# Fitting a nanobody to a dTTP/UTP pyrophosphatase

How does a binder grip a surface that mixes acidic and basic side chains, hydrophobic isoleucines and exposed backbone? That is the problem posed by this site on dTTP/UTP pyrophosphatase from Lentisphaerota. Every structure and outcome here is a computer prediction, with no binding measured.

Target, possibly one domain of the protein: MIILASTSPRRIEIFNRLGLSFKVVPHLFDESSIAGIAPYYLPVVLAREKAKSIAGQNRGCTVIGFDTIVIHNNKILGKPKDIYEAKAFLTQLSGEYHDVVSGTSIISYENKIDCSFFDISKVKFKTLSSETISEYMKKVNTLDKAGAYAIQEYGEMIIERTEGSIDNIIGIPTEKLIKHLKAYKITS

Starting nanobody: QVKLEESGGGSVQAGGSLRLSCAASGHTGDYPIMGWFRQVPGKEREGVARINTYSGRTWYADSVRDRFTISQDNAKNTVYLQMNSLKLEDTAIYYCTLSRNFNPKSEEGYDVWGQGTQVTVSS

Predicted complex (target, then binder):
């Protein structure tokens, strides 16, 4: 049995599209307890802590944790605190590339698996006018999204192009995930 | 390496319908945009329709709007072009394409091209 240690609707949708048989169990890890981790390593650390937080109570299952961050100029752009920070993030990303890093952790006590990996995708925003940013913010709830955006929600308004996996930008490095699950014989 | 295979082309009388298919194989998860272009011999390729395979949003050239419908089957990595009410001027080679650009304006904005499938409309 696979457990998805995430309540993200986007990640659930990807698992369904991959044809995985799974159940959702919210993770129990307090993300605010982590400090001092270099930005590009943080998603793997958080993904692993999330999976660990419920793996002990689910020892017969394969628990999979995820974390996704936006990095621009070596700084993490988390969920904006308010609409003013959301606008500032979108303005900062305007016309430039930034990285999206998703970390994955697979833990199975029964199969003696403790494996983590990540993937990096690049996103280039169009040059955005103040009017475009305001219109985007009316259409998209920016406060619950890292970097104040989601590629699946009106992405054509703000994104010029991407490099690397789109699923990784959404929140799961699916090709790497499937390769690992097959290698561990968790899926056929 | 990504490959595109078009199918469903052929001959049809004006007013008729055809459905084109484009099956993508290989590492396709890098390309949010799939689309269709067409080329009349001696003319430049022109965009016909495109779809963002993750959002489902579509775009159509004015000349085909309300007659053509682009759709997708993500389970099969396949995009379809349903062509209704076909006209003589729709006769062309139709090409399937992929792009990393979310709003490709011209053929230069597309990264991968299929070999094309012929559509011929007769009166």
């Amino acid at each position: 049995m696979i457990i998805l240690a995430s309540t993200s609707p986007r990640r659930i949708e990807i698992f369904n599209r991959l044809g995985l048989s799974f159940k959702v169990v919210p993770h129990l890890f307090d993300e605010s307890s982590i400090a001092g981790i270099a930005p590009y390593y943080l998603p793997v650390v958080l993904a692993r802590e999330k999976a660990k937080s419920i793996a002990g109570q689910n020892r017969g299952c394969t628990v999979i944790g995820f974390d996704t961050i936006v990095i621009h100029n070596n700084k993490i752009l988390g969920k904006p605190k308010d609409i003013y920070e959301a606008k500032a993030f979108l303005t900062q990303l305007s016309g430039e590339y930034h990285d999206v890093v998703s970390g994955t952790s697979i833990i199975s006590y029964e199969n003696k698996i403790d494996c983590s990996f990540f993937d990096i995708s690049k996103v280039k925003f169009k040059t955005l006018s103040s009017e475009t940013i305001s219109e985007y913010m009316k259409k998209v709830n920016t406060l619950d999204k890292a970097g104040a955006y989601a590629i699946q929600e009106y992405g054509e308004m703000i994104i010029e192009r991407t490099e690397g996996s789109i699923d990784n930008i959404i929140g799961i490095p699916t090709e790497k995930l499937i390769k690992h699950l097959k290698a561990y014989k968790i899926t056929s | 390496q990504v490959k595109l295979e078009e199918s469903g082309g052929g001959s049809v009388q004006a007013g008729g319908s055809l459905r084109l298919s484009c099956a993508a194989s290989g590492h396709t998860g890098d390309y949010p945009i799939m689309g269709w272009f067409r080329q009349v011999p001696g003319k430049e390729r022109e965009g016909v329709a495109r779809i963002n395979t993750y959002s489902g949003r579509t775009w159509y050239a004015d000349s085909v709007r309300d007659r053509f419908t682009i759709s997708q089957d993500n389970a099969k990595n396949t995009v379809y072009l349903q062509m209704n009410s076909l006209k003589l001027e729709d006769t062309a080679i139709y090409y399937c394409t992929l792009s990393r650009n979310f709003n490709p304006k011209s053929e230069e904005g597309y990264d991968v091209w299929g070999q094309g499938t012929q559509v011929t409309v007769s009166s």

Numbering is sequential along each chain, not by an antibody scheme. Each mutant is compared with the parent sequence, the best design so far.

Initially, binder CDR1 lies along target G164–I166, with its H27 hydrogen-bonded to target E175. CDR2 gathers around target E156, and CDR3 pairs with the backbone of target E160 and T162.

## Mutant 1

What do Y31G, N52D and N103D do together?

Result: The mutant ranks far worse, with no reliable pose. Binder N52 hydrogen-bonds to target E156, and binder N103 lies near target E156 and E160, so aspartates may be repelled. Binder Y31 only grazes target I166. No replacement can be singled out.

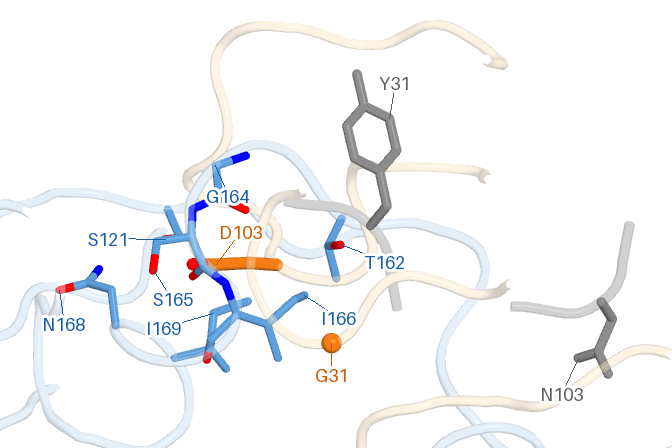
N103D and Y31G laid onto the parent's pose, with target T162, S165 and I166 drawn (old side chains gray, new orange, target blue). Here and below, any dashes link polar atoms that lie close in one sampled model; the description keeps to bonds found in a majority of the models.

## Mutant 2

How does G29S fare in CDR1?

Result: It ranks worse. Serine keeps the glycine's backbone hydrogen bond to target I166, so the contacts do not explain the drop.

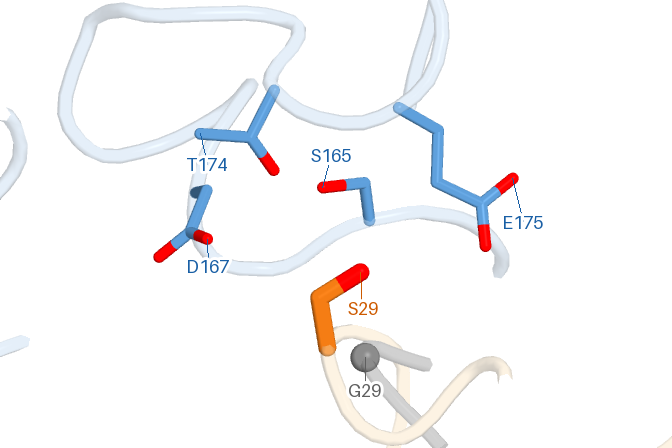
G29S with target S165, D167 and E175.

## Mutant 3

What follows from S55I in CDR2?

Result: The ranking is about level. Binder position 55 trades a hydrogen bond to target E156 for packing against target Q152, suggesting that its hydroxyl is dispensable. The parent keeps serine.

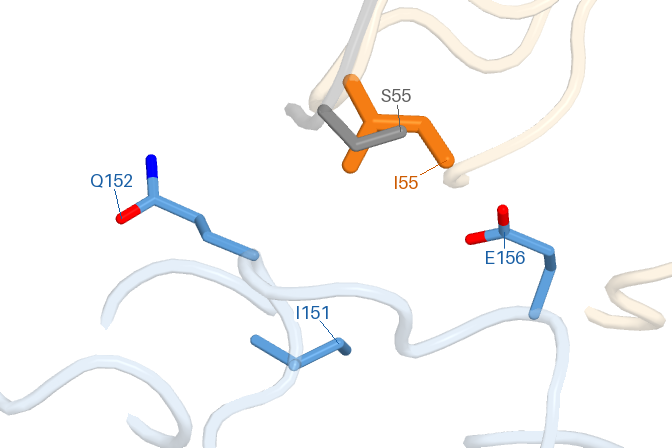
S55I with target I151, Q152 and E156.

## Mutant 4

How do G29L, Y54K and N103D compare with the parent sequence?

Result: They rank far worse, and placement becomes uncertain. Leucine adds bulk where the binder's backbone meets target I166, lysine replaces a ring resting on target I166 and I170, and aspartate adds charge near target E156. Any could contribute.

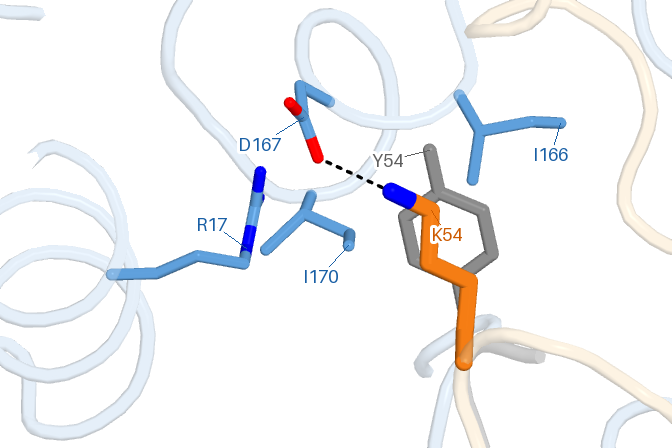
Y54K with target I166, D167 and I170.

## Mutant 5

What does S55D do alone?

Result: This replacement ranks far worse, leaving no dependable pose. The binder's serine hydrogen-bonds to target E156, and aspartate would set one carboxylate against another. Since isoleucine is tolerated here, repulsion is a likelier cause than the lost bond.

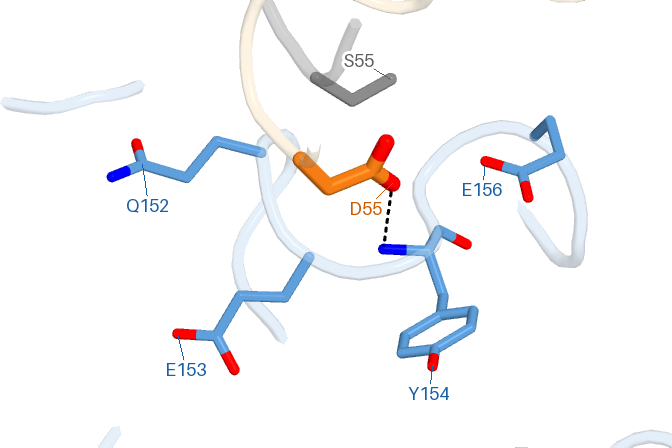
S55D with target Q152, E153 and E156.

## Mutant 6

What is the effect of N103L in CDR3?

Result: The mutant ranks worse. The binder's asparagine brushes target K126, E156, I159 and E160, whereas leucine packs against K126. This largely charged neighborhood may suit a small amide better.

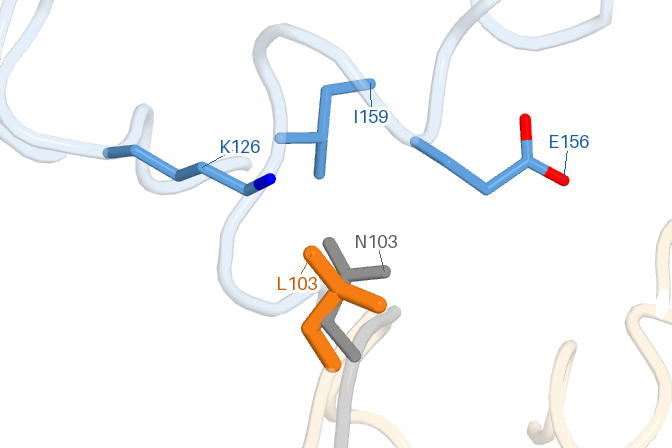
N103L with target K126, E156 and I159.

## Mutant 7

Where do Y31D, N101G and F102G leave the design?

Result: It ranks far worse and cannot be placed reliably. Binder Y31 and N101 make only glancing contact, but F102 nestles among target I151, G155, E156, I159, E160 and T162. Removing that ring and loosening CDR3 with glycines are plausible causes, though neither is isolated.

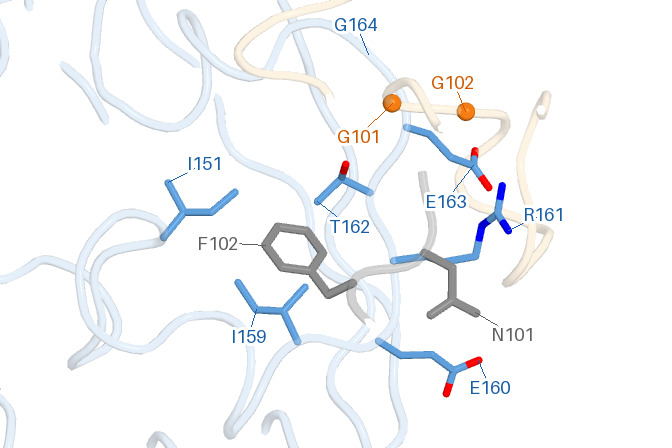
F102G and N101G laid onto the parent's pose, with target I151, I159, E160 and R161.

## Mutant 8

What comes of D30K, R100Y and N101H?

Result: The combination ranks far worse, without a credible pose. It reverses the charge of binder D30, which bonds to the target's S165 backbone, and replaces R100, which pairs with the target's T162 backbone. Removing the like-charge approach to target R161 does not rescue this mutant.

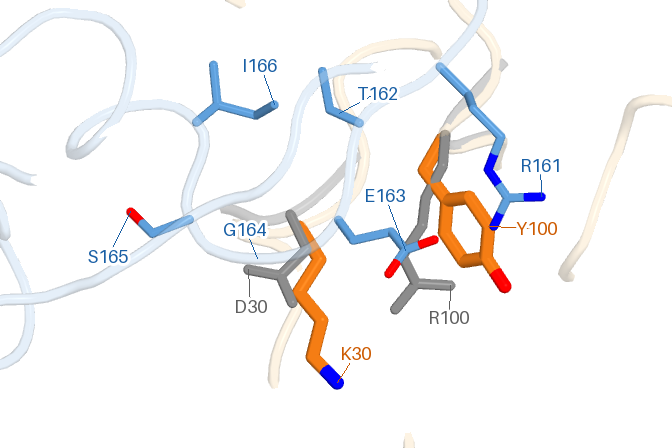
R100Y and D30K with target R161, T162 and S165.

## Mutant 9

How do D30N, S55D and N101R fare together?

Result: They rank far worse, with the pose unresolved. S55D, beside target E156, does this alone, so little can be concluded about the other replacements.

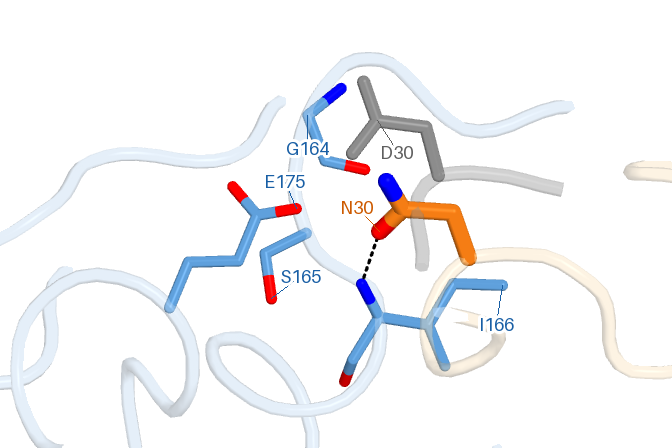
D30N with target G164, S165 and I166.

## Mutant 10

What happens with Y31L, Y54V and F102M?

Result: This set ranks worse. Binder L31 makes no lasting contact, and V54 keeps target I166 but exchanges I170 for I151 and Q152. Binder M102 preserves most of the ring's contacts, except target T162. Binder D30 also loses its hydrogen bond to target S165, and R100 its packing against target T162, suggesting a looser fit along this edge.

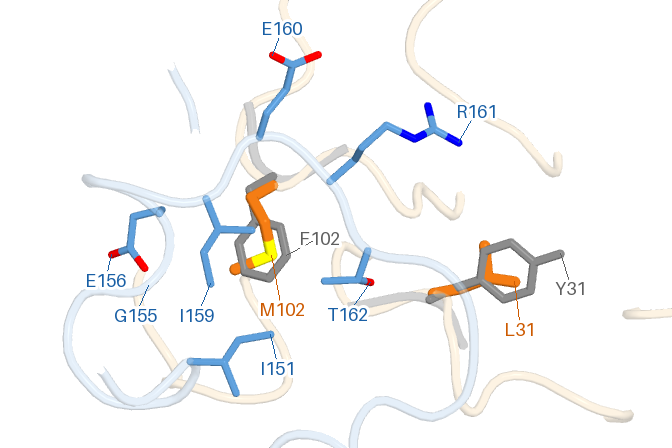
F102M and Y31L with target I151, I159 and T162.

## Mutant 11

What do G29S, D30N and F102L do in combination?

Result: The mutant ranks better and becomes the parent sequence. Binder S29 keeps its backbone bond, adds a hydrogen bond to target S165 and packs against target D167. N30 retains the aspartate's contacts without its charge. L102 covers a smaller patch, target G155, E156 and I159, while keeping the backbone bond to E160. Binder Y54 gains a hydrogen bond to target D167.

Because G29S alone ranks worse, the gain presumably depends on its companions, but their shares are unknown.

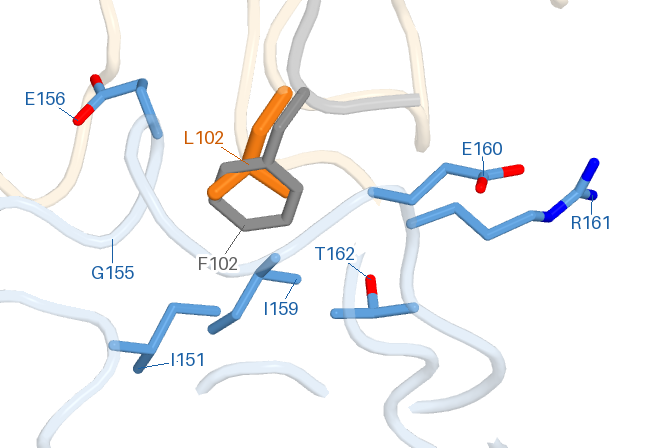
F102L with target G155, E156, I159 and E160.

## Mutant 12

How does the design respond to S29N, R100F and N103Y?

Result: It ranks far worse, with no trustworthy pose. In the parent, binder S29 bonds to target S165, R100 to the target's T162 backbone, and N103 now to the target's E156 backbone. The replacements may crowd or disrupt any of these polar contacts.

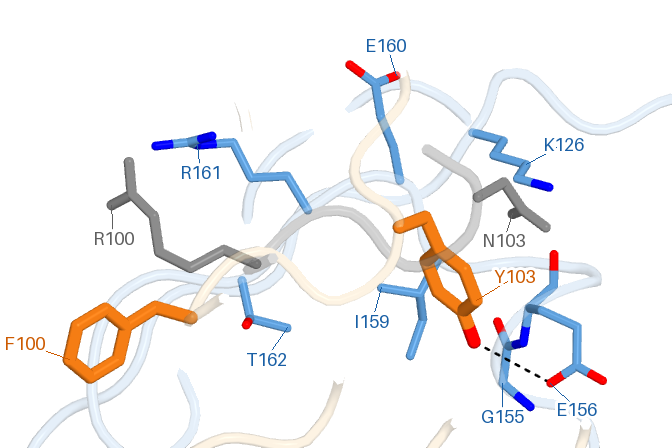
N103Y and R100F with target E156, R161 and T162.

## Mutant 13

What does N101R do alone?

Result: The ranking barely moves, and the parent stays. Where asparagine only skims the target, arginine forms a salt bridge with target E160 but approaches the positive R161. Attraction and repulsion may cancel, even with binder R57 regaining a salt bridge to target E156.

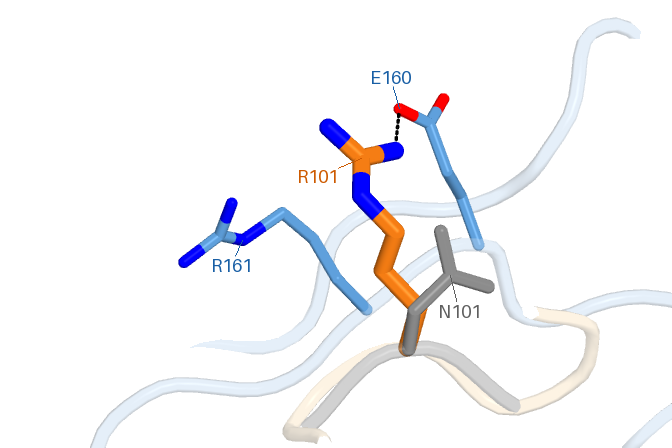
N101R with target E160 and R161.

## Mutant 14

What is the outcome of S55D, N103D and G109E?

Result: The mutant ranks far worse and has no reliable placement. Both aspartates would sit near target E156, while binder G109 has no stable target contact. Repulsion fits, as with S55D alone in the earlier parent.

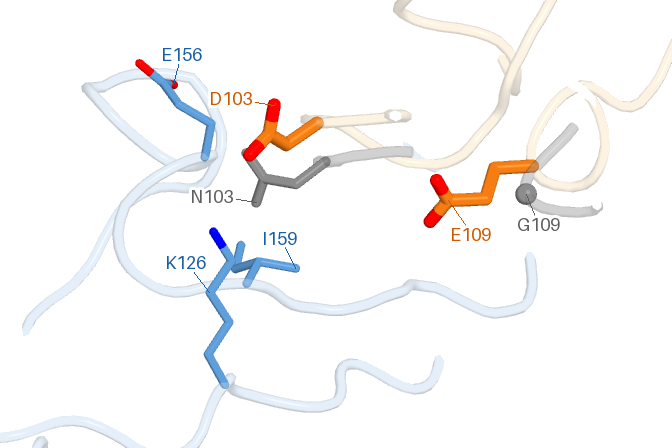
N103D and G109E with target K126, E156 and I159.

## Mutant 15

How do Y31D, R100I and N103S fare?

Result: Together they rank far worse, leaving the pose in doubt. Aspartate adds charge near target I166, isoleucine adds branching beside the backbone pairing with target T162, and serine may not reach the target's E156 backbone. Their effects cannot be separated.

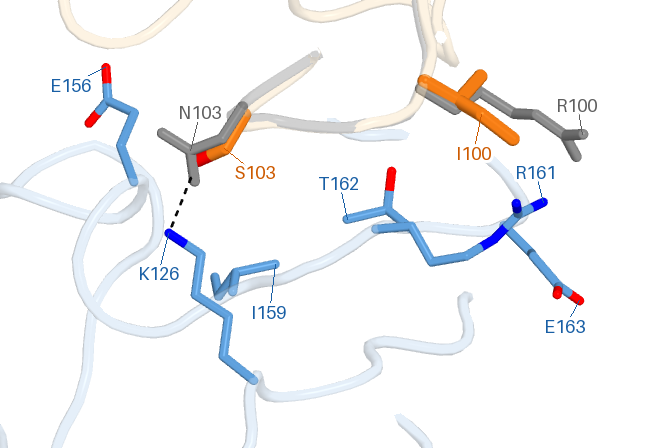
R100I and N103S with target E156, R161 and T162.

## Mutant 16

What does N52R do in CDR2?

Result: It ranks better and is carried forward. Arginine packs against target E156 in place of asparagine's hydrogen bond. Its positive charge plausibly suits that glutamate, although the salt bridge gained comes from binder R57. Binder Y54 shifts from target I166 and D167 to pack against I151 and hydrogen-bond to E156, while binder S29 loses its bond to target S165. The benefit may come from this regrouping around E156.

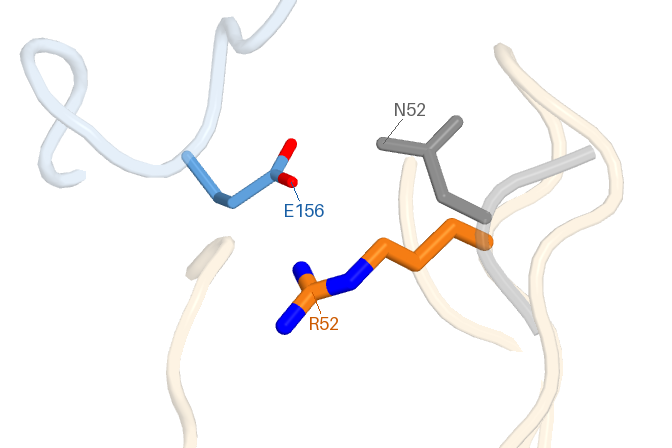
N52R with target E156.

## The resulting design

Mutant 16 is the best overall, carrying G29S, D30N, N52R and F102L. It ranks far better than the start, and its interface is predicted with confidence.

Final nanobody: QVKLEESGGGSVQAGGSLRLSCAASGHTSNYPIMGWFRQVPGKEREGVARIRTYSGRTWYADSVRDRFTISQDNAKNTVYLQMNSLKLEDTAIYYCTLSRNLNPKSEEGYDVWGQGTQVTVSS

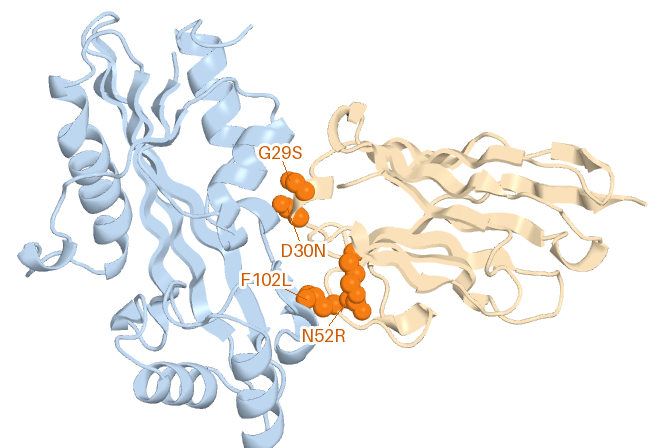
The final complex, target pale blue and binder pale orange, with side chains that differ from the start as orange spheres.

## What this target wants

The predictions favor positive and hydrogen-bonding side chains around target E156: binder R52, Y54 and R57, with N103 reaching its backbone. They also favor a hydrophobic residue at binder 102, here leucine, against target I151 and I159.

Backbone hydrogen bonds join binder 29, 100 and 102 to target I166, T162 and E160, respectively. In CDR1, the favored design has a small serine at 29, an amide at 30 bonding to the target's S165 backbone, P32 against target I166 and H27 bonding to target E175.

The predictions argue against acids near target E156, most clearly at binder 55, and against leucine at 103. Arginine at 101 brings no net gain. Every mutant replacing R100 ranks far worse, though always alongside other changes, so keeping it is the cautious choice.